The target is a MoaD/ThiS family protein from Nesterenkonia, or possibly one domain of it: MGAVTVRLYAAAAEAAGTHQLSVELSSSPMALQQLLTELNETASVGRAPVADAGRVPSLERVCAQSSFLINGTRAPVSRGQVTIGDVVDVLPPFAGG

The starting binder is a 122-residue nanobody: QVQLQESGGGLVQAGGSLRLSCAVSGSISSFNALDWYRQAPGKQRELVASLINDRVIVYADSVKGRFTITRDNAKNTVYLQMNSLKPEDTAVYYCHAYRRSEDDPGRRYDYWGQGTQVTVSS

Computed backbone of the complex, before any changes:
């Protein structure tokens, strides 16, 4: 079956430890909110399992402040749907300092 | 107490294949995520592949199409089939399992294996 491509920018890439994930779904469509919840359960764990927690914000925290595109079109988390073959961009806000 | 034991690592030529196994002392169906991570010398540990809630499989882009994560619930074992290996896949590979607390929302339990070395020669 196909996959959803998740592209991660700026703080989201830092939190996940990668700029892109390939996500295979057991069923499609999936709510955008559910996809993000599933990704948060694993992607942020590997950065600091023991000693360095809190130095890099979790992917969950970054995504809570991010906007999202599905195939280049803005999608609100509350209504977004992803299907196999979609590309999701995770766009954190600018960190002005 | 849950214990994870990796096996199957070793030295292999570029283009070759290895299958990693992770034996779990307990039912693997009780976990929210079952994962493989890797860490190369001088680099941060990175996600390689994850099975999440029996609904989602995640791969790092660098291994997509070459690596496959699977599980055998009857044997309580997680596998990583690694094909078309490249020198940049050289790392210690770690099995990881994650479960959320039922009695304290937000609390999580993480279990790590000891790691198995994979070395890919050019």
């Amino acid at each position: 079956m196909g996959a959803v491509t998740v592209r991660l920018y700026a703080a989201a890439a830092e939190a996940a430890g990668t700029h892109q994930l390939s996500v295979e779904l057991s069923s499609s469509p999936m709510a955008l909110q559910q996809l993000l919840t599933e990704l948060n359960e694993t992607a942020s764990v590997g950065r600091a399992p023991v000693a360095d927690a809190g130095r890099v914000p979790s992917l969950e925290r970054v995504c809570a402040q991010s906007s999202f595109l599905i195939n280049g079109t803005r999608a609100p988390v509350s209504r977004g749907q992803v299907t196999i073959g979609d590309v999701v961009d995770v766009l954190p806000p600018f960190a002005g300092g | 107490q849950v214990q994870l034991q990796e096996s199957g690592g070793g030295l292999v030529q570029a283009g070759g294949s290895l299958r990693l196994s992770c034996a779990v002392s307990g039912s693997i169906s009780s976990f929210n995520a079952l994962d493989w991570y890797r860490q190369a010398p001088g680099k941060q540990r990175e996600l390689v592949a994850s099975l999440i809630n029996d609904r989602v499989i995640v791969y790092a882009d660098s291994v997509k199409g070459r690596f496959t994560i699977t599980r055998d619930n009857a044997k309580n074992t997680v596998y990583l089939q690694m094909n078309s290996l490249k020198p940049e896949d050289t790392a210690v590979y770690y099995c990881h399992a994650y479960r959320r607390s039922e009695d304290d929302p937000g609390r999580r339990y993480d279990y790590w294996g000891q790691g198995t070395q994979v070395t890919v020669s050019s």

The site spans a target strand, Gln20 to Leu25, and a neighbouring helix that carries Glu38 and Glu41, followed by Thr42. The binder's CDR2 runs along the strand, pairing backbone to backbone with target Ser22, Glu24 and Ser26. Binder Arg55 and Arg100 form salt bridges to Glu38 and Glu41 respectively, while binder Asp35, Tyr37 and Ser50 hydrogen-bond to Thr42. Numbering is sequential along each chain and follows no antibody scheme.

All structures and effects here come from comparing computer predictions, and none is measured. Each mutant is made from the running best and judged against it.

Q: What does Y98H+D110M do to the starting design?

A: The modelled interaction gets weaker. In CDR3, Tyr98 originally rests against target Glu41, while Asp110 has no consistent partner. The mutant cannot be placed reliably on the target, so its new contacts are unknown and neither substitution can be singled out.

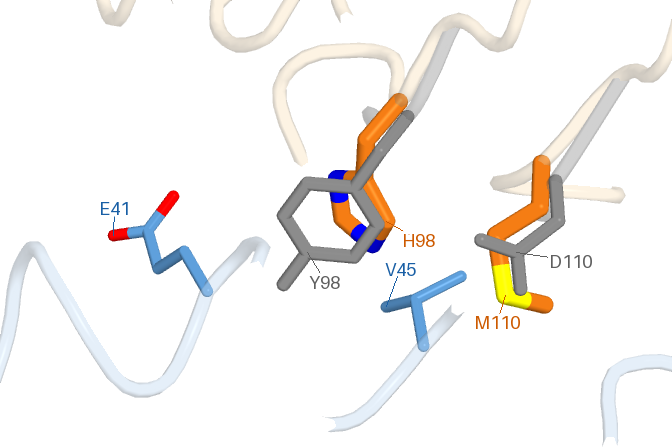
Y98H+D110M is overlaid on the earlier pose near target Glu41 and Val45, with old side chains gray, new ones orange and target residues blue. The close-ups each come from a single predicted structure, whose polar contacts are dashed; the text counts only contacts that most of the models share.

Q: How does Y59H+Y98D fare?

A: It is a poorer predicted binder, with an uncertain pose. Before the change, binder Tyr59 pairs its backbone with target Ser22 and lies against Glu24. Aspartate at 98 would put a negative charge near target Glu41, which could be unfavorable, but the two effects cannot be separated.

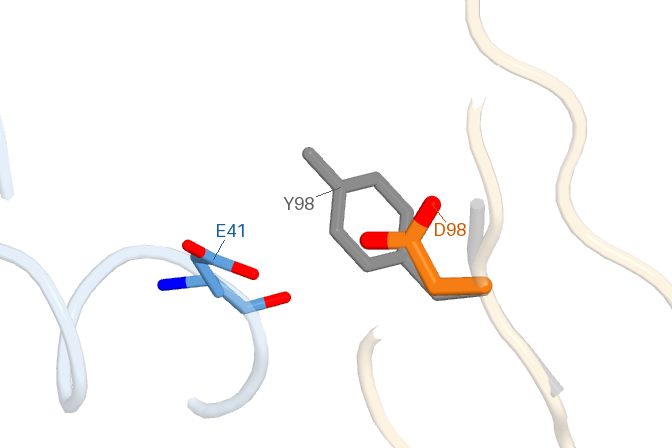
Y98D is overlaid on the earlier pose beside target Glu41.

Q: What about Y98W alone?

A: The prediction is essentially unchanged. Tryptophan leans on target Glu41 as tyrosine does, so the larger ring seems to be tolerated without adding anything. Tyr98 stays.

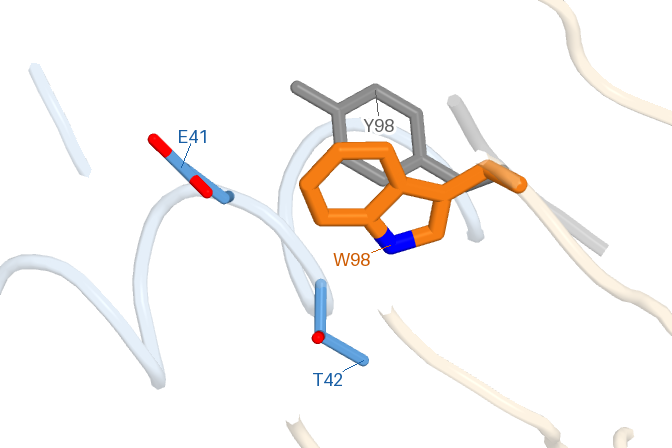
Y98W is shown with target Glu41 and Thr42.

Q: What happens with Y59T?

A: This is a predicted loss. Tyrosine's contacts with target Ser22 and Glu24 give way to an unreliable pose. Threonine generally suits strands and offers the same backbone groups, so the tyrosine side chain itself probably matters.

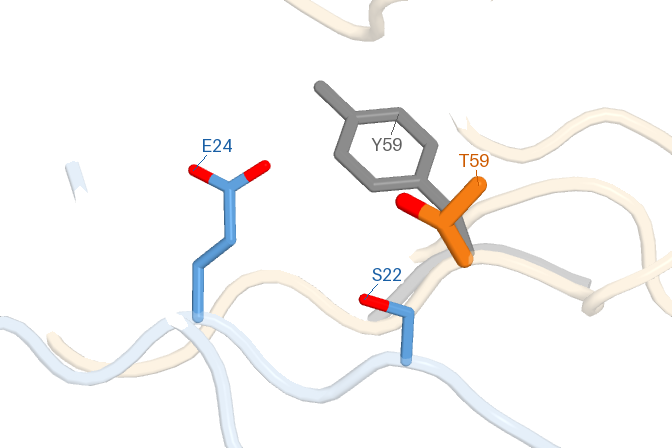
Y59T is shown with target Ser22 and Glu24.

Q: How does CDR2 respond to I52L+V56I+V58T?

A: The modelled interaction weakens. Originally, binder Ile52 touches target Glu38 and Thr42, Val56 touches Met30 and Glu38, and Val58 touches Leu21 and Val23. Threonine would bring a hydroxyl to that last, nonpolar pair, but with no dependable pose the cause remains open.

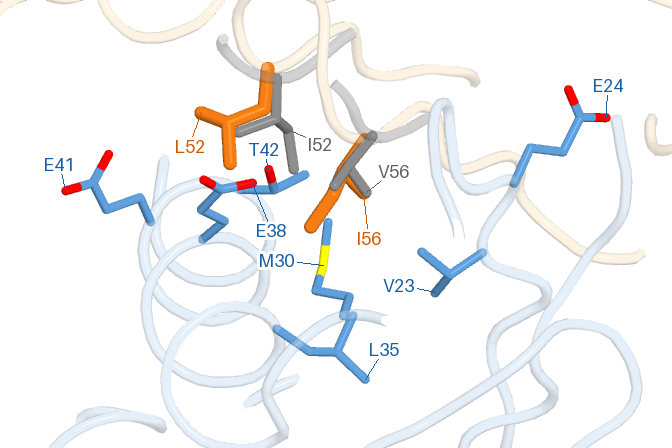
V56I and I52L are shown among target Val23, Met30, Leu35, Glu38 and Thr42.

Q: What is the effect of N32L+S50Y+R108Q?

A: The mutant is a poorer predicted binder and has no clear placement. Binder Asn32 and Arg108 only graze the target around Glu41, whereas Ser50 sits against Thr42 and hydrogen-bonds to it. A tyrosine may be too bulky there, though it is not tested alone.

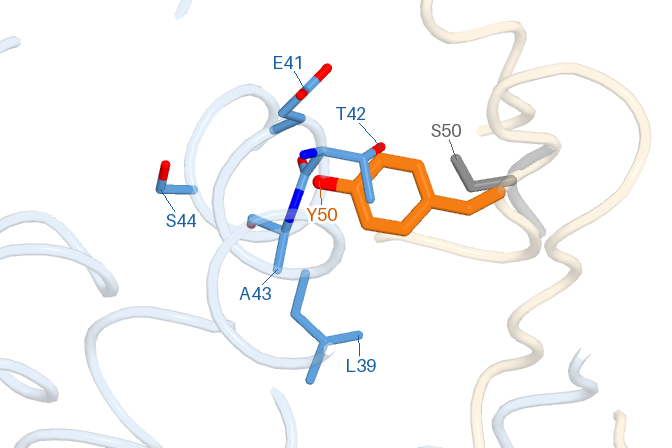
S50Y is overlaid on the earlier pose near target Leu39, Glu41, Thr42 and Ala43.

Q: Does H96T make a difference?

A: There is no appreciable predicted change. Binder His96 just brushes target Val45, and threonine has no regular contact. A salt bridge appears between binder Arg108 and target Glu60 without shifting the outcome, and the substitution is not kept.

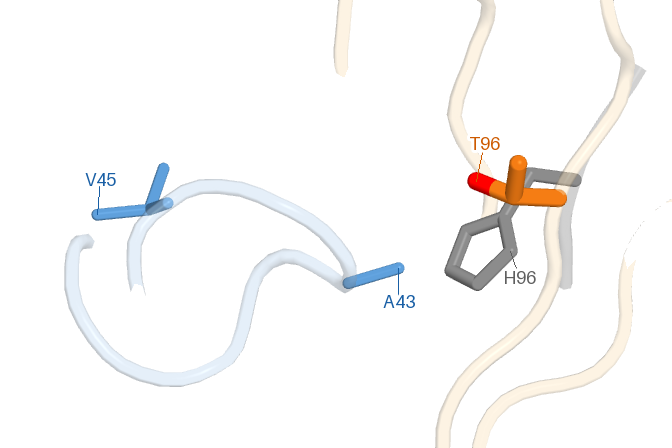
H96T is shown with target Ala43 and Val45.

Q: What does D35L do in CDR1?

A: It brings a predicted loss, and the pose becomes doubtful. Binder Asp35 hydrogen-bonds to target Thr42. Leucine is similar in size but its side chain cannot make that bond, which suggests that this spot needs a polar partner.

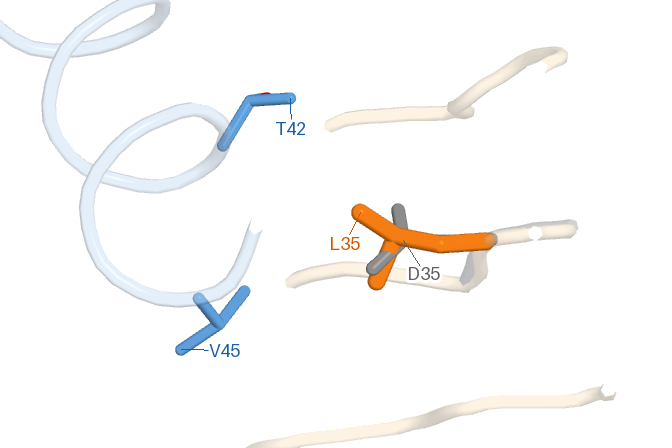
D35L is shown with target Thr42 and Val45.

Q: What about V56L in CDR2?

A: The modelled interaction gets much stronger. Valine reaches only target Met30 and Glu38. Leucine keeps both and adds Val23, Leu35 and Leu39. Longer, and branched farther from the backbone, it appears to fill a hydrophobic pocket between the target's strand and helix. This mutant becomes the running best.

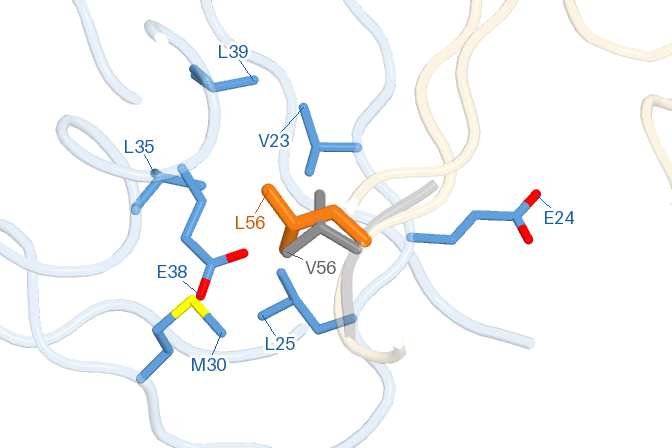
V56L is shown among target Val23, Leu25, Met30, Leu35, Glu38 and Leu39.

Q: How does S30R+R55I fare?

A: It is a better predicted binder, and both substitutions are carried forward. Binder position 30 makes no lasting contact as either residue. Ile55 gives up arginine's salt bridge to target Glu38 but still lies against Met30 and Glu38, and its backbone gains a further hydrogen bond to Ser26. Binder Leu56 now also reaches target Leu25. A snugger CDR2 may explain the gain, although neither substitution is isolated.

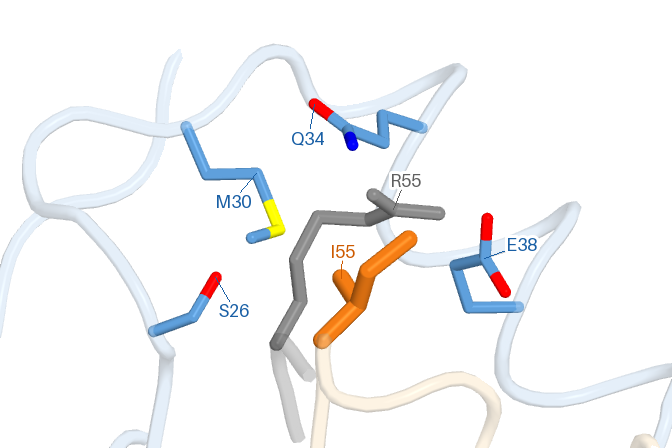
R55I is shown with target Ser26, Met30, Gln34 and Glu38.

Q: What happens with D35T+L56W+H96F?

A: The predicted loss is large, and no trustworthy pose emerges. In the running best, binder Asp35 and His96 only skim target Thr42 and Ala43, while Leu56 is nestled in the pocket. Tryptophan may well overfill it, but the other substitutions could contribute.

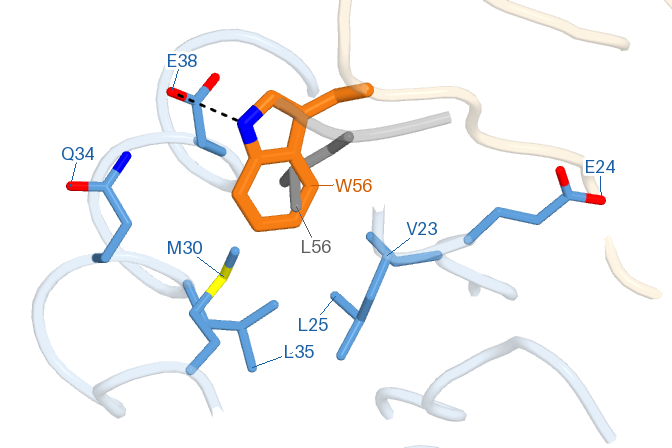
L56W is shown among target Val23, Leu25, Met30, Leu35 and Glu38.

Q: What is the effect of Y59M?

A: The modelled interaction gets much weaker. Methionine retains the backbone bond to target Ser22 but loses tyrosine's contact with Glu24. As with threonine, the flat ring seems to be missed, though that contact alone may not account for so large a drop.

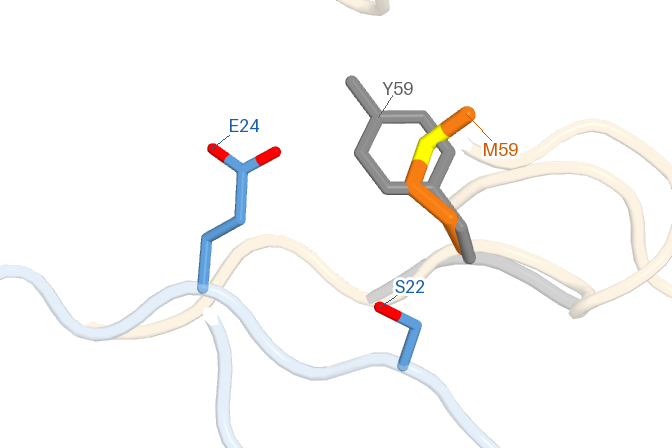
Y59M is shown with target Ser22 and Glu24.

Q: How does V58A+Y59H+R100L turn out?

A: It is a far poorer predicted binder, whose position on the target is unresolved. Alanine shortens the side chain facing target Leu21 and Val23, histidine replaces the tyrosine over Glu24, and leucine cannot form Arg100's salt bridge to Glu41. Any of these could be responsible.

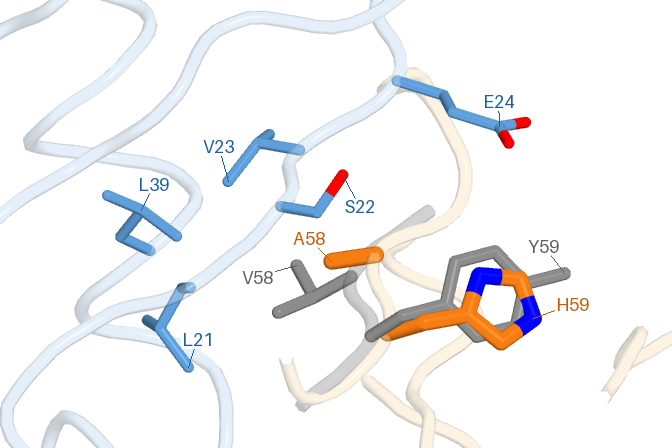
V58A and Y59H are overlaid on the earlier pose near target Leu21, Ser22, Val23 and Glu24.

Q: What does N32S+I55K+Y98G do?

A: The result is a predicted gain, giving a new running best. Binder Ser32 hydrogen-bonds to target Glu41, which asparagine hardly reaches. Lys55 loses touch with Met30 but keeps the bonds to Ser26 and restores a salt bridge to Glu38. Gly98 gives up tyrosine's contact with Glu41, perhaps making room for CDR1, since binder Ala33 now meets that glutamate.

Elsewhere, binder Tyr37 gains contact and a hydrogen bond with target Ala43, while Ile52 leaves Thr42 and Tyr59 leaves Glu24. The Tyr59 contact is therefore unlikely to be the whole reason tyrosine is favored. The credit belongs to the substitutions as a set.

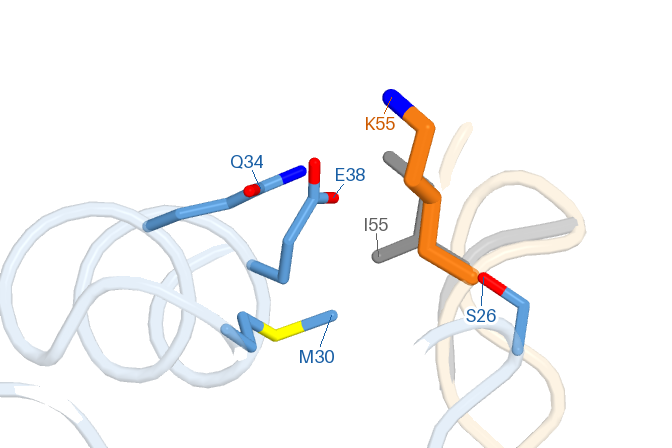
I55K is shown with target Ser26, Met30, Gln34 and Glu38.

Q: What about S101D+E102P+D103E in CDR3?

A: Predicted binding stays about level. None of these binder positions engages the target consistently before or after, which probably explains the indifference. The running best stands.

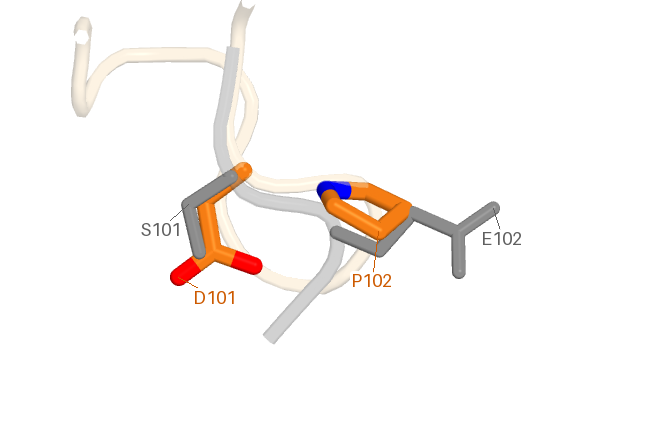
S101D and E102P are shown, with no target residue close enough to draw.

Q: How does K55R+L56V fare?

A: The modelled interaction weakens sharply. Arg55 reproduces lysine's contacts with target Ser26 and Glu38, but Val56 keeps only Glu38 and loses Val23, Leu25, Met30, Leu35 and Leu39. Binder Tyr59 regains contact with target Glu24 as Ile57's side chain loses it. Given the result of V56L alone, the emptied pocket is the likely cause.

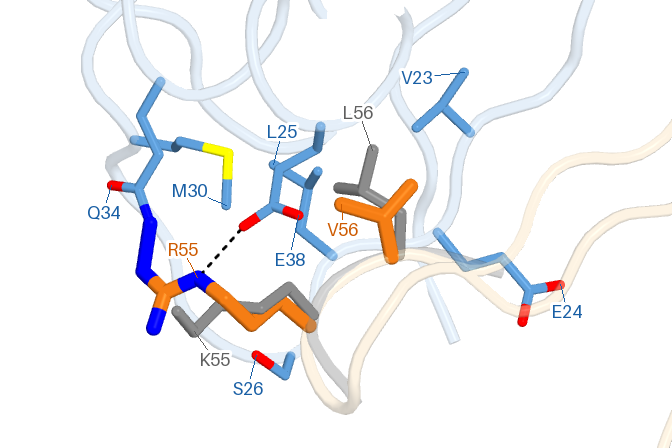
K55R+L56V is shown among target Val23, Leu25, Ser26, Met30 and Glu38.

Q: What is the effect of E102P+R107I?

A: The prediction hardly moves. Neither the old nor the new binder residues hold a contact with the target, so these CDR3 positions appear to matter little. Neither substitution is kept.

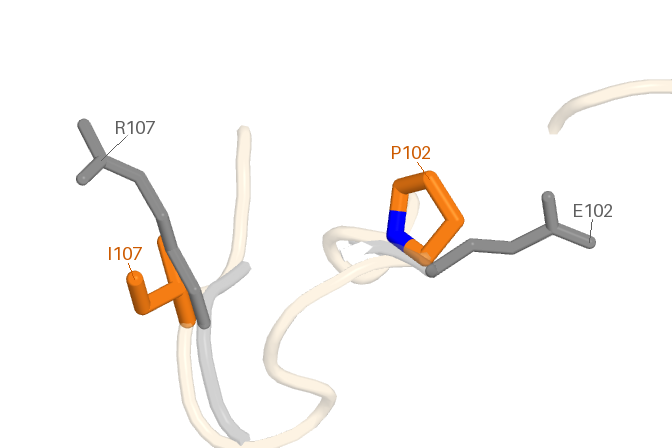
E102P+R107I is shown, with no target residue near enough to appear.

The best design overall carries S30R+N32S+R55K+V56L+Y98G. It is a far better predicted binder than the start, and its interface is modelled with confidence: QVQLQESGGGLVQAGGSLRLSCAVSGSISRFSALDWYRQAPGKQRELVASLINDKLIVYADSVKGRFTITRDNAKNTVYLQMNSLKPEDTAVYYCHAGRRSEDDPGRRYDYWGQGTQVTVSS

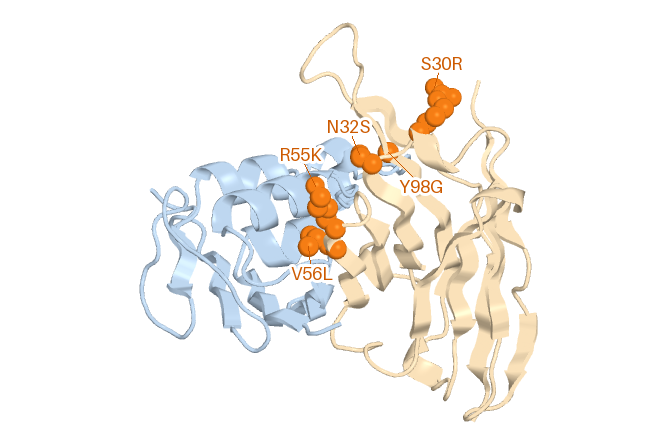
The whole final complex has the target in pale blue, the binder in pale orange and the side chains that differ from the start as orange spheres.

The predictions favor, above all, a medium-sized hydrophobic side chain at binder position 56, in the pocket formed by target Val23, Leu25, Met30, Leu35 and Leu39. Leucine suits it and valine falls short. Isoleucine and tryptophan appear only in combinations, both predicted losses. Around this anchor, the binder's backbone at 55, 57, 59 and 61 pairs with target Ser26, Glu24, Ser22 and Gln20. Nonpolar Val58 covers target Leu21 and Val23, and position 59 prefers tyrosine to threonine or methionine.

Along the target's helix and the loop after it, the predictions favor polar partners: binder Asp35 and Ser50 for Thr42, Asn53 and Lys55 for Glu38, and Ser32, Arg100 and Arg108 for Glu41. The charge at 55 seems optional, since isoleucine also features in a predicted gain. Position 98 can do without a ring, at least alongside Ser32 and Lys55, and the substitutions tried at 101 to 103 and 107 make little difference.

The changes to avoid, on these predictions, are shrinking Leu56, replacing Tyr59 and making Asp35 hydrophobic. Evidence from combined substitutions also suggests caution about bulk at 50 or 56, a smaller or polar residue at 58, and removing the charge at 100.